Side-chain edits in a minibinder against a cyanobacterial ferritin-like protein

The starting design was an 80-residue minibinder of helices and strands, modelled against a ferritin-like diiron domain-containing protein from the Cyanobacteriota/Melainabacteria group. All structures and effects on binding were computed, not measured.

Target: MDKTNEKLIKALNQDLEKEMAGIVRYLHHSFIVFGPNRGPLVQMFRSQANESMAHAIQLGEKITALGGHPTVKVDQVFEPGHQTVEDMLSEDLKAEKHQLELYTQQLKEFGEYNLPMKLMLEQIIVSEQTHVEEMEKYLRTSNKDLMVMDGYKRKG

Starting design: MKLMFYIEFDDERQQRRFARSFRENFREARESGNVADLGEDFEASFEPRRAKRTGAPIVRISLGPSPATPEEIREFDDRV

Computed backbone of the complex, before any changes:
């Protein structure tokens, strides 16, 4: 295995660790979310878990095709106890933004000389950006609803 | 496609709390029909174990359209 493939396999395995953790985290959030926006939030969390699974499969298949071994260890996910919806979304958003940074760095490093890798990373980056935007919209809408109800408690 | 992986924990209390909570939440979701959007055959397992190489508390997780076979479990456990 040459040194370039080893570096790429390592990077893709880091991505895989985070996608796998995301599957577990999103599923868990979809099971424990309650309140007036439960329905749409469950749908969003389940959709994002499904997309993380699709990305994990793409990453695993690419790692294997490069002669690597897909990692079976993933980033930690803890049972958090009590979380508000805002806590869940903030945790998920932070993770997605970090993943987006990593994929973007990898596109710059590995994409120029490997068109299939470039196309895969670009597709995943668009997906991750969509996830970030959806979660930011939920956070903004929830805060806007609270602001409208309170009227005068937000900066203004 | 079936995915198998593990999460490592700092101690057995966190390990067992995670496994119990996620098993229970998945079971309740399945009994209520709340997993149809993940696929009607979707299965998830959360098994507390010790990593063979380090002794660390882990939970082995299997996600996919069918339960992990005994051979798949054996191969996974030999690598951890």
């Amino acid at each position: 295995m040459d040194k370039t493939n080893e570096k790429l396999i390592k990077a893709l395995n880091q991505d895989l660790e985070k996608e796998m953790a995301g599957i577990v985290r999103y599923l868990h959030h979809s099971f424990i979310v309650f309140g007036p926006n439960r329905g749409p939030l469950v749908q969003m969390f389940r959709s994002q878990a499904n997309e993380s699974m699709a990305h994990a499969i793409q990453l695993g298949e690419k790692i294997t095709a490069l002669g690597g071994h897909p990692t079976v260890k993933v980033d930690q996910v803890f049972e958090p106890g009590h979380q508000t919806v805002e806590d869940m979304l903030s945790e998920d958003l932070k993770a997605e933004k970090h993943q987006l940074e990593l994929y973007t760095q990898q596109l710059k490093e590995f994409g120029e000389y490997n068109l299939p890798m470039k196309l895969m990373l670009e597709q995943i980056i668009v997906s991750e950006q969509t996830h970030v935007e959806e979660m930011e919209k939920y956070l903004r809408t929830s805060n806007k609803d609270l602001m409208v109800m309170d009227g005068y408690k937000r900066k203004g | 496609m079936k995915l198998m992986f593990y999460i490592e924990f700092d101690d057995e209390r966190q390990q067992r709390r995670f496994a119990r909570s996620f098993r229970e939440n998945f079971r309740e979701a399945r009994e209520s029909g709340n997993v149809a959007d993940l696929g009607e055959d979707f299965e998830a397992s959360f098994e507390p174990r010790r990593a063979k190489r380090t002794g660390a508390p882990i939970v082995r997780i299997s996600l996919g359209p069918s339960p992990a076979t005994p051979e798949e479990i054996r191969e996974f456990d030999d690598r951890v």

The binder's first strand paired with a short target strand, Y6 making backbone hydrogen bonds to target V72 and V74. Beside it, binder F5 rested on target M20, V24, V72 and V74, and binder E8 formed a salt bridge with target K73. The binder's first helix lay across target H28, F31 and E79, while its second met target L27 and R46. Each round was built on, and compared with, the best design so far, called the working design. Below, residues belong to the binder unless marked as the target's.

Round 1 made N34E+V80I. N34, in the second helix, had a backbone-mediated hydrogen bond with target R46, and V80, in a loop, only grazed target V72. The pair was predicted to boost binding and became the working design. E34 kept the hydrogen bond and added salt bridges to target R38 and R46, while I80 remained peripheral. A carboxylate between arginines is the likelier explanation, although neither edit was tested alone.

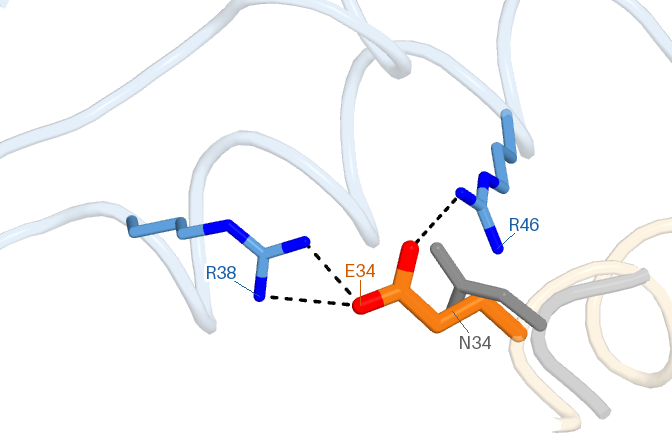
N34E beside target R38 and R46, with the old side chain gray, the new one orange and target residues blue. In every panel, a dashed line is a polar contact in that particular model; a bond that most other predictions lack is treated as absent in the text.

Round 2 combined M4V+S21W. M4, on the first strand, brushed target V72, and S21, in the first helix, had no steady partner in the working design. Predicted binding diminished sharply, and the edits were dropped. The variant could not be placed reliably on the target, and the sparse original contacts did not explain why.

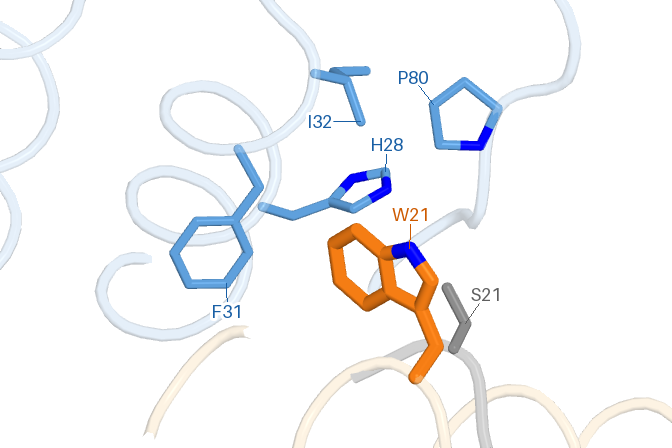
S21W with target H28, F31, I32 and P80.

Y6F+A29S followed in round 3. Besides its backbone pairing, Y6 lay against target V72 and K73, while A29, in the first helix, just reached target R46. Binding was predicted to stay about the same, so the working design stood. F6 reproduced the tyrosine's contacts, suggesting that the hydroxyl was dispensable. S29 hydrogen-bonded to target R46 without evident net benefit.

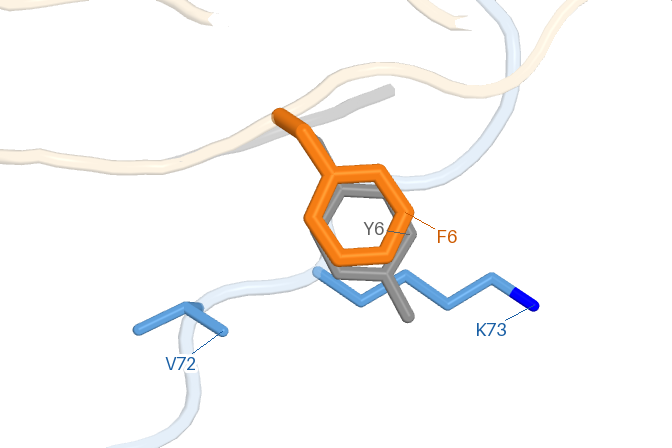
Y6F next to target V72 and K73.

Round 4 paired S21W+F22M in the first helix. S21 lacked a stable contact, and F22 sat against target V24, H28 and F78. A boost in binding was predicted, and both edits were carried forward. W21 hydrogen-bonded to target H28 and spread over target H28, I32, P80, G81 and H82, while M22 touched target H28, F31 and F78. The broad indole probably covered surface that serine could not reach. Its different fate in round 2 suggested that M4V had been harmful, or that tryptophan needed the more flexible methionine beside it.

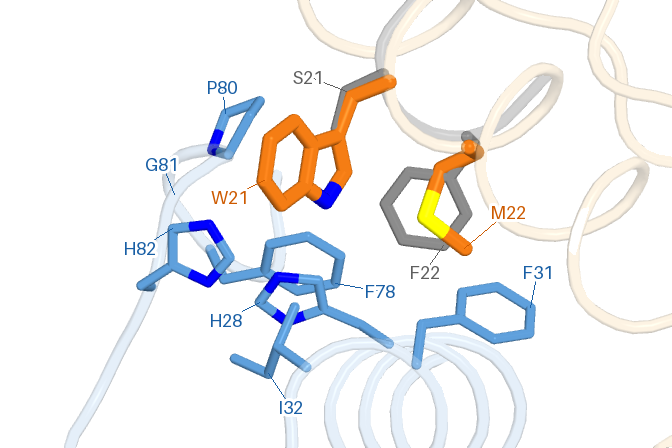
F22M and S21W among target H28, F31, I32, F78 and P80 to H82.

In round 5 the edits were I7V+N25E. I7, on the first strand, contacted target V24, V74 and Q76, and N25, in the first helix, leaned on target F31. The combination was predicted to diminish binding greatly and was rejected. V7 touched target V74 and V77 but no longer V24, E25 stayed on target F31, and W21 lost its hydrogen bond. A shorter side chain may have loosened the hydrophobic packing, and a charge against an aromatic face may have added to the cost.

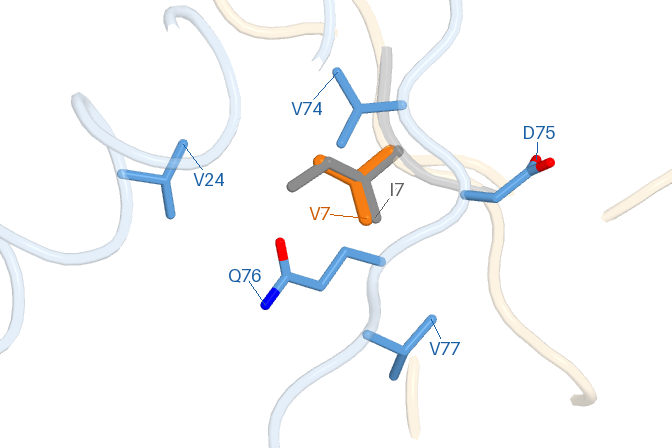
I7V with target V24 and V74 to V77.

Round 6 introduced F18Y+F76L. F18, in the first helix, nestled against target V24, F78 and P80, and F76, in the third, met target V72. Predicted binding diminished, leaving the working design unchanged. L76 retained its contact, but Y18 only skimmed target V24, F78 and E79, and E8 lost its backbone bond to target V74. The added hydroxyl may have suited this mostly nonpolar niche poorly.

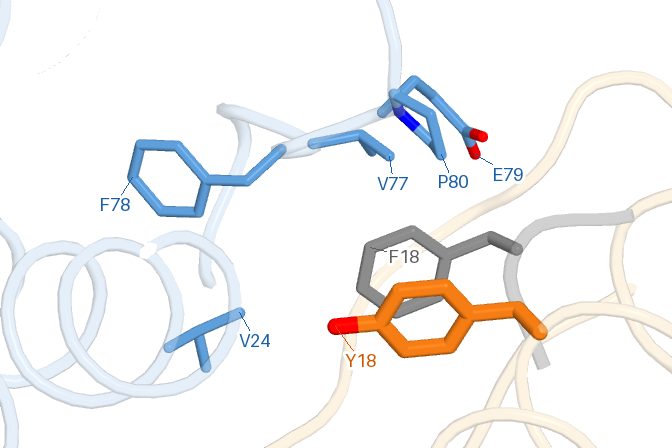
F18Y near target V24, F78, E79 and P80.

Round 7 tested F18R+N25V, replacing the ring on target V24, F78 and P80 and the amide on target F31. A large drop in binding was predicted, and neither edit was kept. No dependable bound arrangement emerged. Arginine would bring a charge into the same nonpolar niche, and β-branched valine tends to sit poorly in helices.

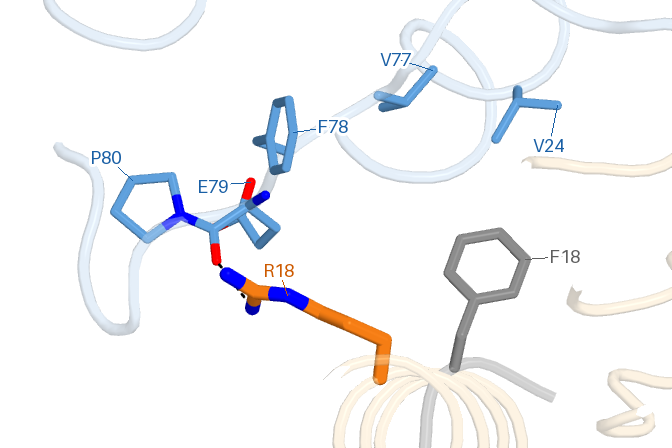
F18R near target V24, F78, E79 and P80.

Round 8 applied Y6I+N25W to the strand residue lying on target V72 and K73 and the helix residue facing target F31. These edits were predicted to diminish binding severely and were set aside. The model settled on no convincing complex. Loss of the flat ring at position 6, crowding at position 25, or both could have been responsible.

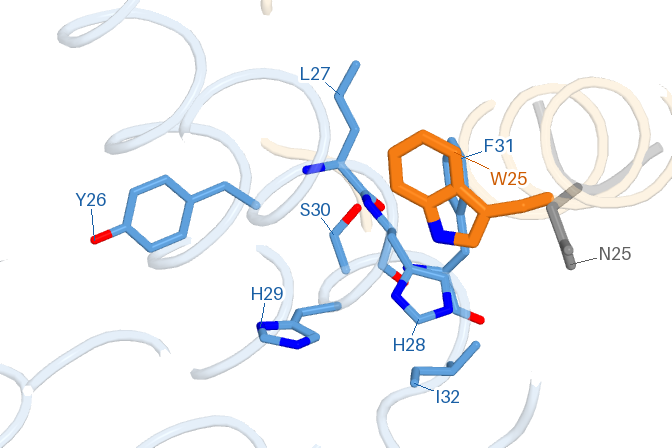
N25W laid onto the earlier design's pose, beside target Y26 to I32.

L3V+G64L came in round 9. L3, on the first strand, covered target M20 and M53, and G64, on the third, lay just within reach of target M53. Binding was predicted to diminish steeply, so the variant was discarded. Its position on the target was uncertain. Valine may have fallen short of the methionines, while leucine may have needed room that only glycine left free.

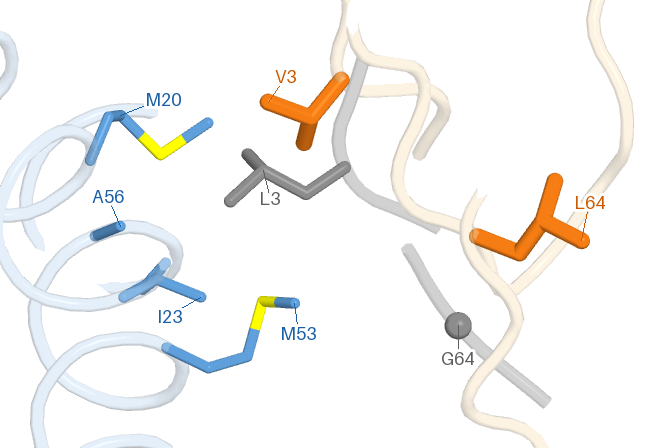
L3V and G64L with target M20, I23, M53 and A56.

Round 10 made F5Y+E34Q. F5 occupied the patch formed by target M20, V24, V72 and V74, and E34 paired with target R38 and R46. The prediction was for greatly diminished binding, and the working design was retained. No trustworthy pose was found. Either edit could have been costly, since one brought a hydroxyl to a hydrophobic patch and the other removed the charge needed for salt bridges.

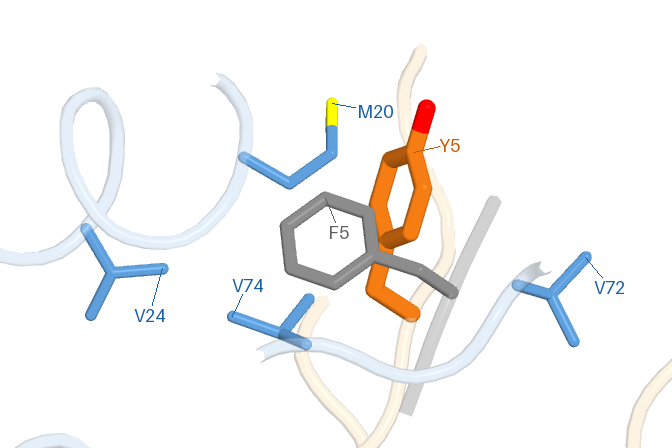
F5Y with target M20, V24, V72 and V74.

Round 11 joined A29P+D37N. In the working design A29 touched target F31, and D37, in the second helix, had a backbone-mediated hydrogen bond with target N50. Predicted binding diminished heavily, and the pair was abandoned. The binder could not be docked with any certainty. Proline may have distorted the first helix, and asparagine gave up a negative charge near target R46.

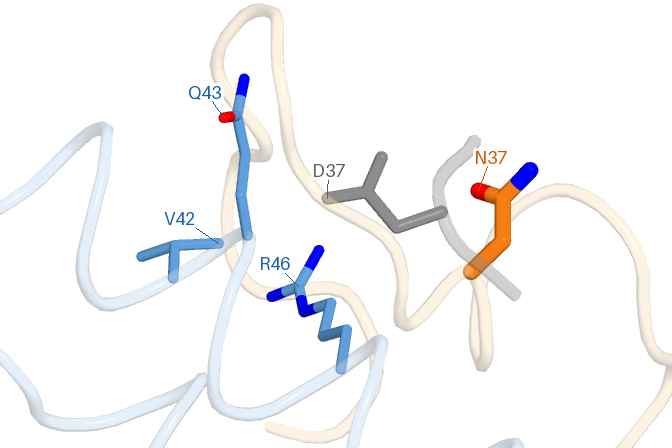
D37N laid onto the earlier design's pose, near target V42, Q43 and R46.

The edits in round 12 were Y6E+L38F. Y6 lay over target V72 and K73, and L38, in the second helix, fitted against target L27, R46 and N50. Together they were predicted to diminish binding drastically and were not adopted. The complex was left poorly defined. Glutamate favors strands less than tyrosine does, and phenylalanine may have been too bulky for the leucine's site.

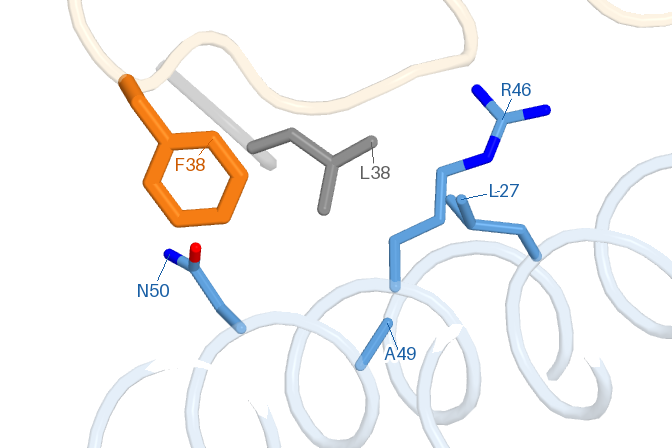
L38F laid onto the earlier design's pose, among target L27, R46, A49 and N50.

Round 13 changed neighbors on the first strand with F5M+Y6L. F5 had rested on target M20, V24, V72 and V74, and Y6 on target V72 and K73. Much diminished binding was predicted, and the variant went no further. It had no credible placement although both replacements were hydrophobic, hinting that aromatic shape mattered at one or both positions.

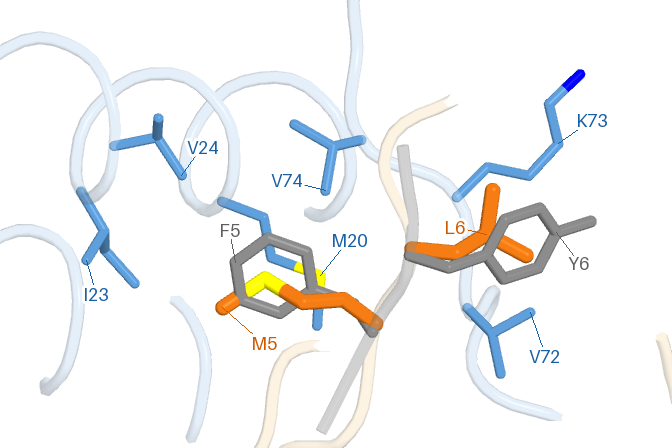
F5M and Y6L with target M20, I23, V24 and V72 to V74.

Round 14 tried W21A+M22L. W21 spanned target H28, I32 and the P80 to H82 loop, while M22 met target H28, F31 and F78. This was predicted to diminish binding by a wide margin, so W21 and M22 stayed. A21 merely grazed target P80, and L22 kept target H28 and F31 but lost F78. E8 also came close to the like-charged target D75. Removal of the indole's broad contact was probably the main cost.

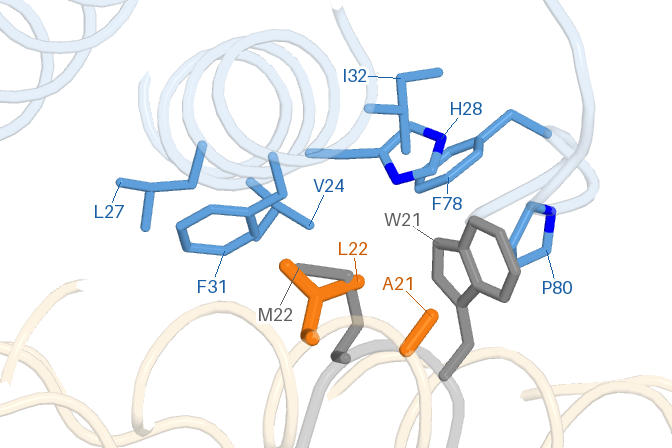
W21A and M22L with target H28, F31, I32, F78 and P80.

In round 15, E8F+M22D replaced the glutamate bridging to target K73 and the methionine on target H28, F31 and F78. Predicted binding diminished strongly, and both edits were rejected. No reliable complex was obtained. The pair removed a salt bridge and put a carboxylate among aromatic rings, either of which could account for the result.

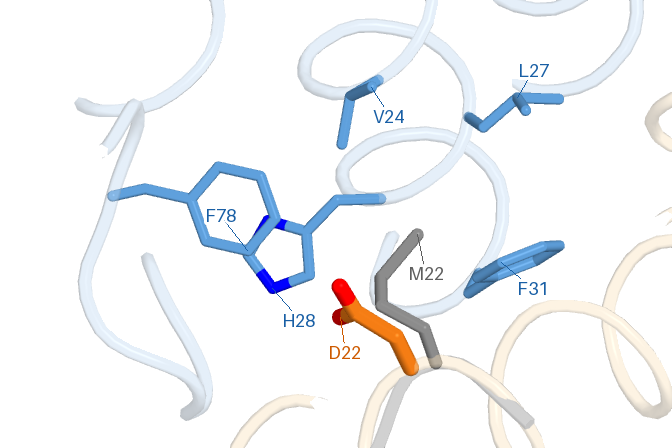
M22D laid onto the earlier design's pose, near target V24, L27, H28, F31 and F78.

Round 16 made M1P+N25G. M1, at the N-terminus, lay on target I57, and N25 on target F31. The pair was predicted to boost binding and became the working design. P1 had no lasting contact, but K2 took over target I57. G25 only brushed target F31, while M22 gained target V24 and lost F78, and W21 gave up its hydrogen bond. Removing the side chain at position 25 may have let the helix settle differently, though the contacts offered no clear explanation.

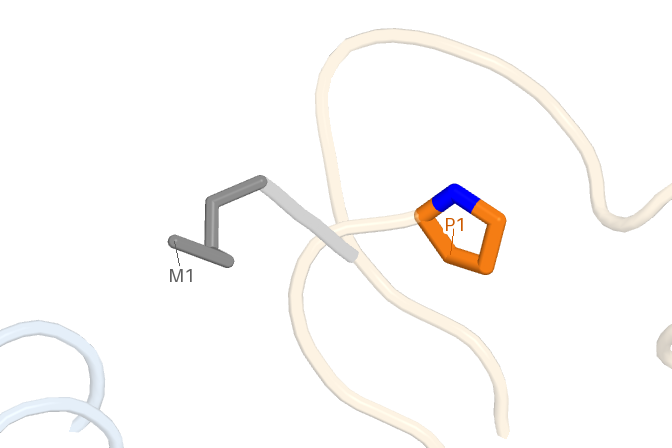
M1P, with the old binder laid onto the new pose and no target residue close enough to draw.

Round 17 tested Y6N+G25T. Y6 still covered target V72 and K73, and G25 lightly touched target F31. Binding was predicted to diminish sharply, and the edits were dropped. The variant found no well-supported pose. As in earlier rounds, the loss accompanied both a nonaromatic residue at position 6 and a bulkier one at position 25, so the causes could not be separated.

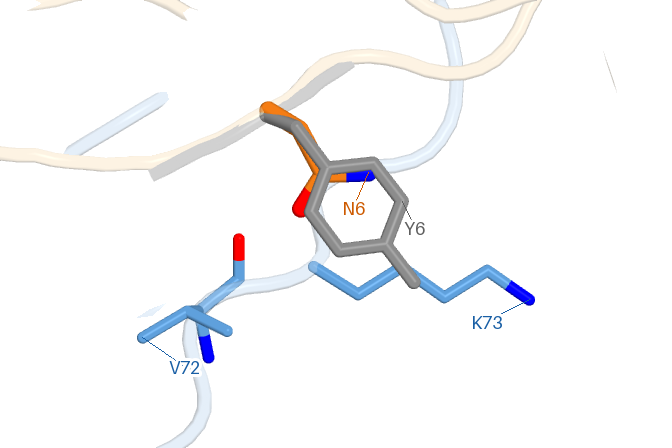
Y6N laid onto the earlier design's pose, next to target V72 and K73.

Round 18 combined F5Y+L63G. F5 sat on target M20, V24, V72 and V74, and L63, on the third strand, on target I23. A large predicted loss of binding left the working design in place. The binder shifted: Y5 and I7 lost target V24, and G63 held no steady contact. New hydrogen bonds from D10 to target Q76 and from Q14 to the backbone of target E79 apparently did not make up for the disturbed hydrophobic packing.

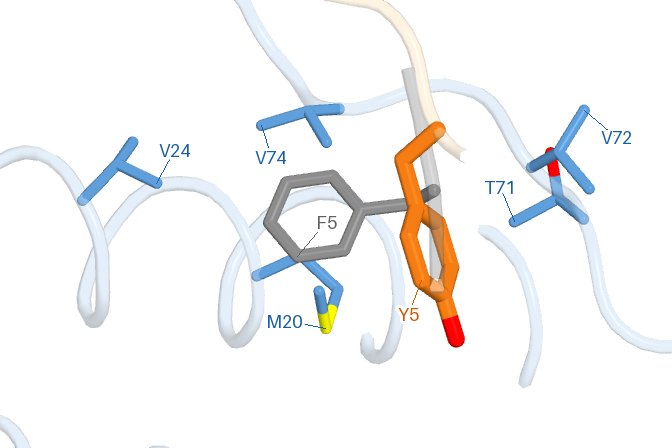
F5Y with target M20, V24, T71, V72 and V74.

The best design overall came from round 16 and carried M1P+S21W+F22M+N25G+N34E+V80I. Its interface was modelled with confidence, and the edits together were predicted to boost binding greatly over the start.

Final design: PKLMFYIEFDDERQQRRFARWMREGFREARESGEVADLGEDFEASFEPRRAKRTGAPIVRISLGPSPATPEEIREFDDRI

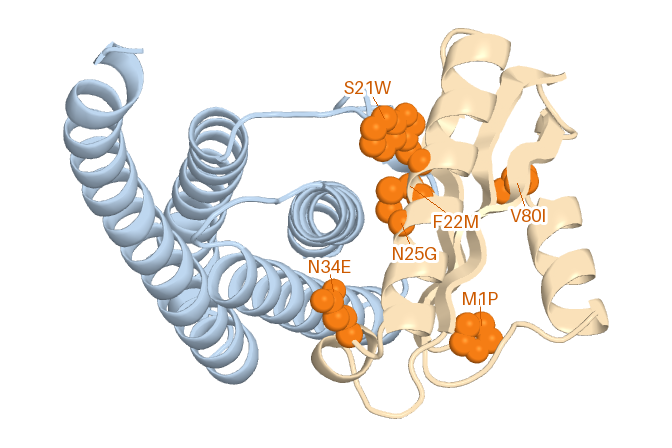
The final complex, with the target pale blue, the binder pale orange and side chains that differ from the start as orange spheres.

Because edits came in pairs, single-position preferences remained inferences. The predictions favored a binder strand paired with target V72 to V74, carrying phenylalanine at position 5, an aromatic ring at 6, isoleucine at 7 and glutamate at 8 opposite target K73. Leucines at 3, 38 and 63 covered target M53, L27 and I23, respectively. In the first helix, the favored set was F18 against target V24, F78 and P80, W21 across target I32 and the P80 to H82 loop, M22 by target H28 and F31, and glycine at 25. Glutamate at 34 suited target R38 and R46.

The predictions disfavored variants that put hydroxyls or charges on the nonpolar patches, shortened the hydrophobic anchors, added bulk at 25, 38 or 64, placed proline in the first helix, or neutralized the acidic residues facing the target's basic side chains.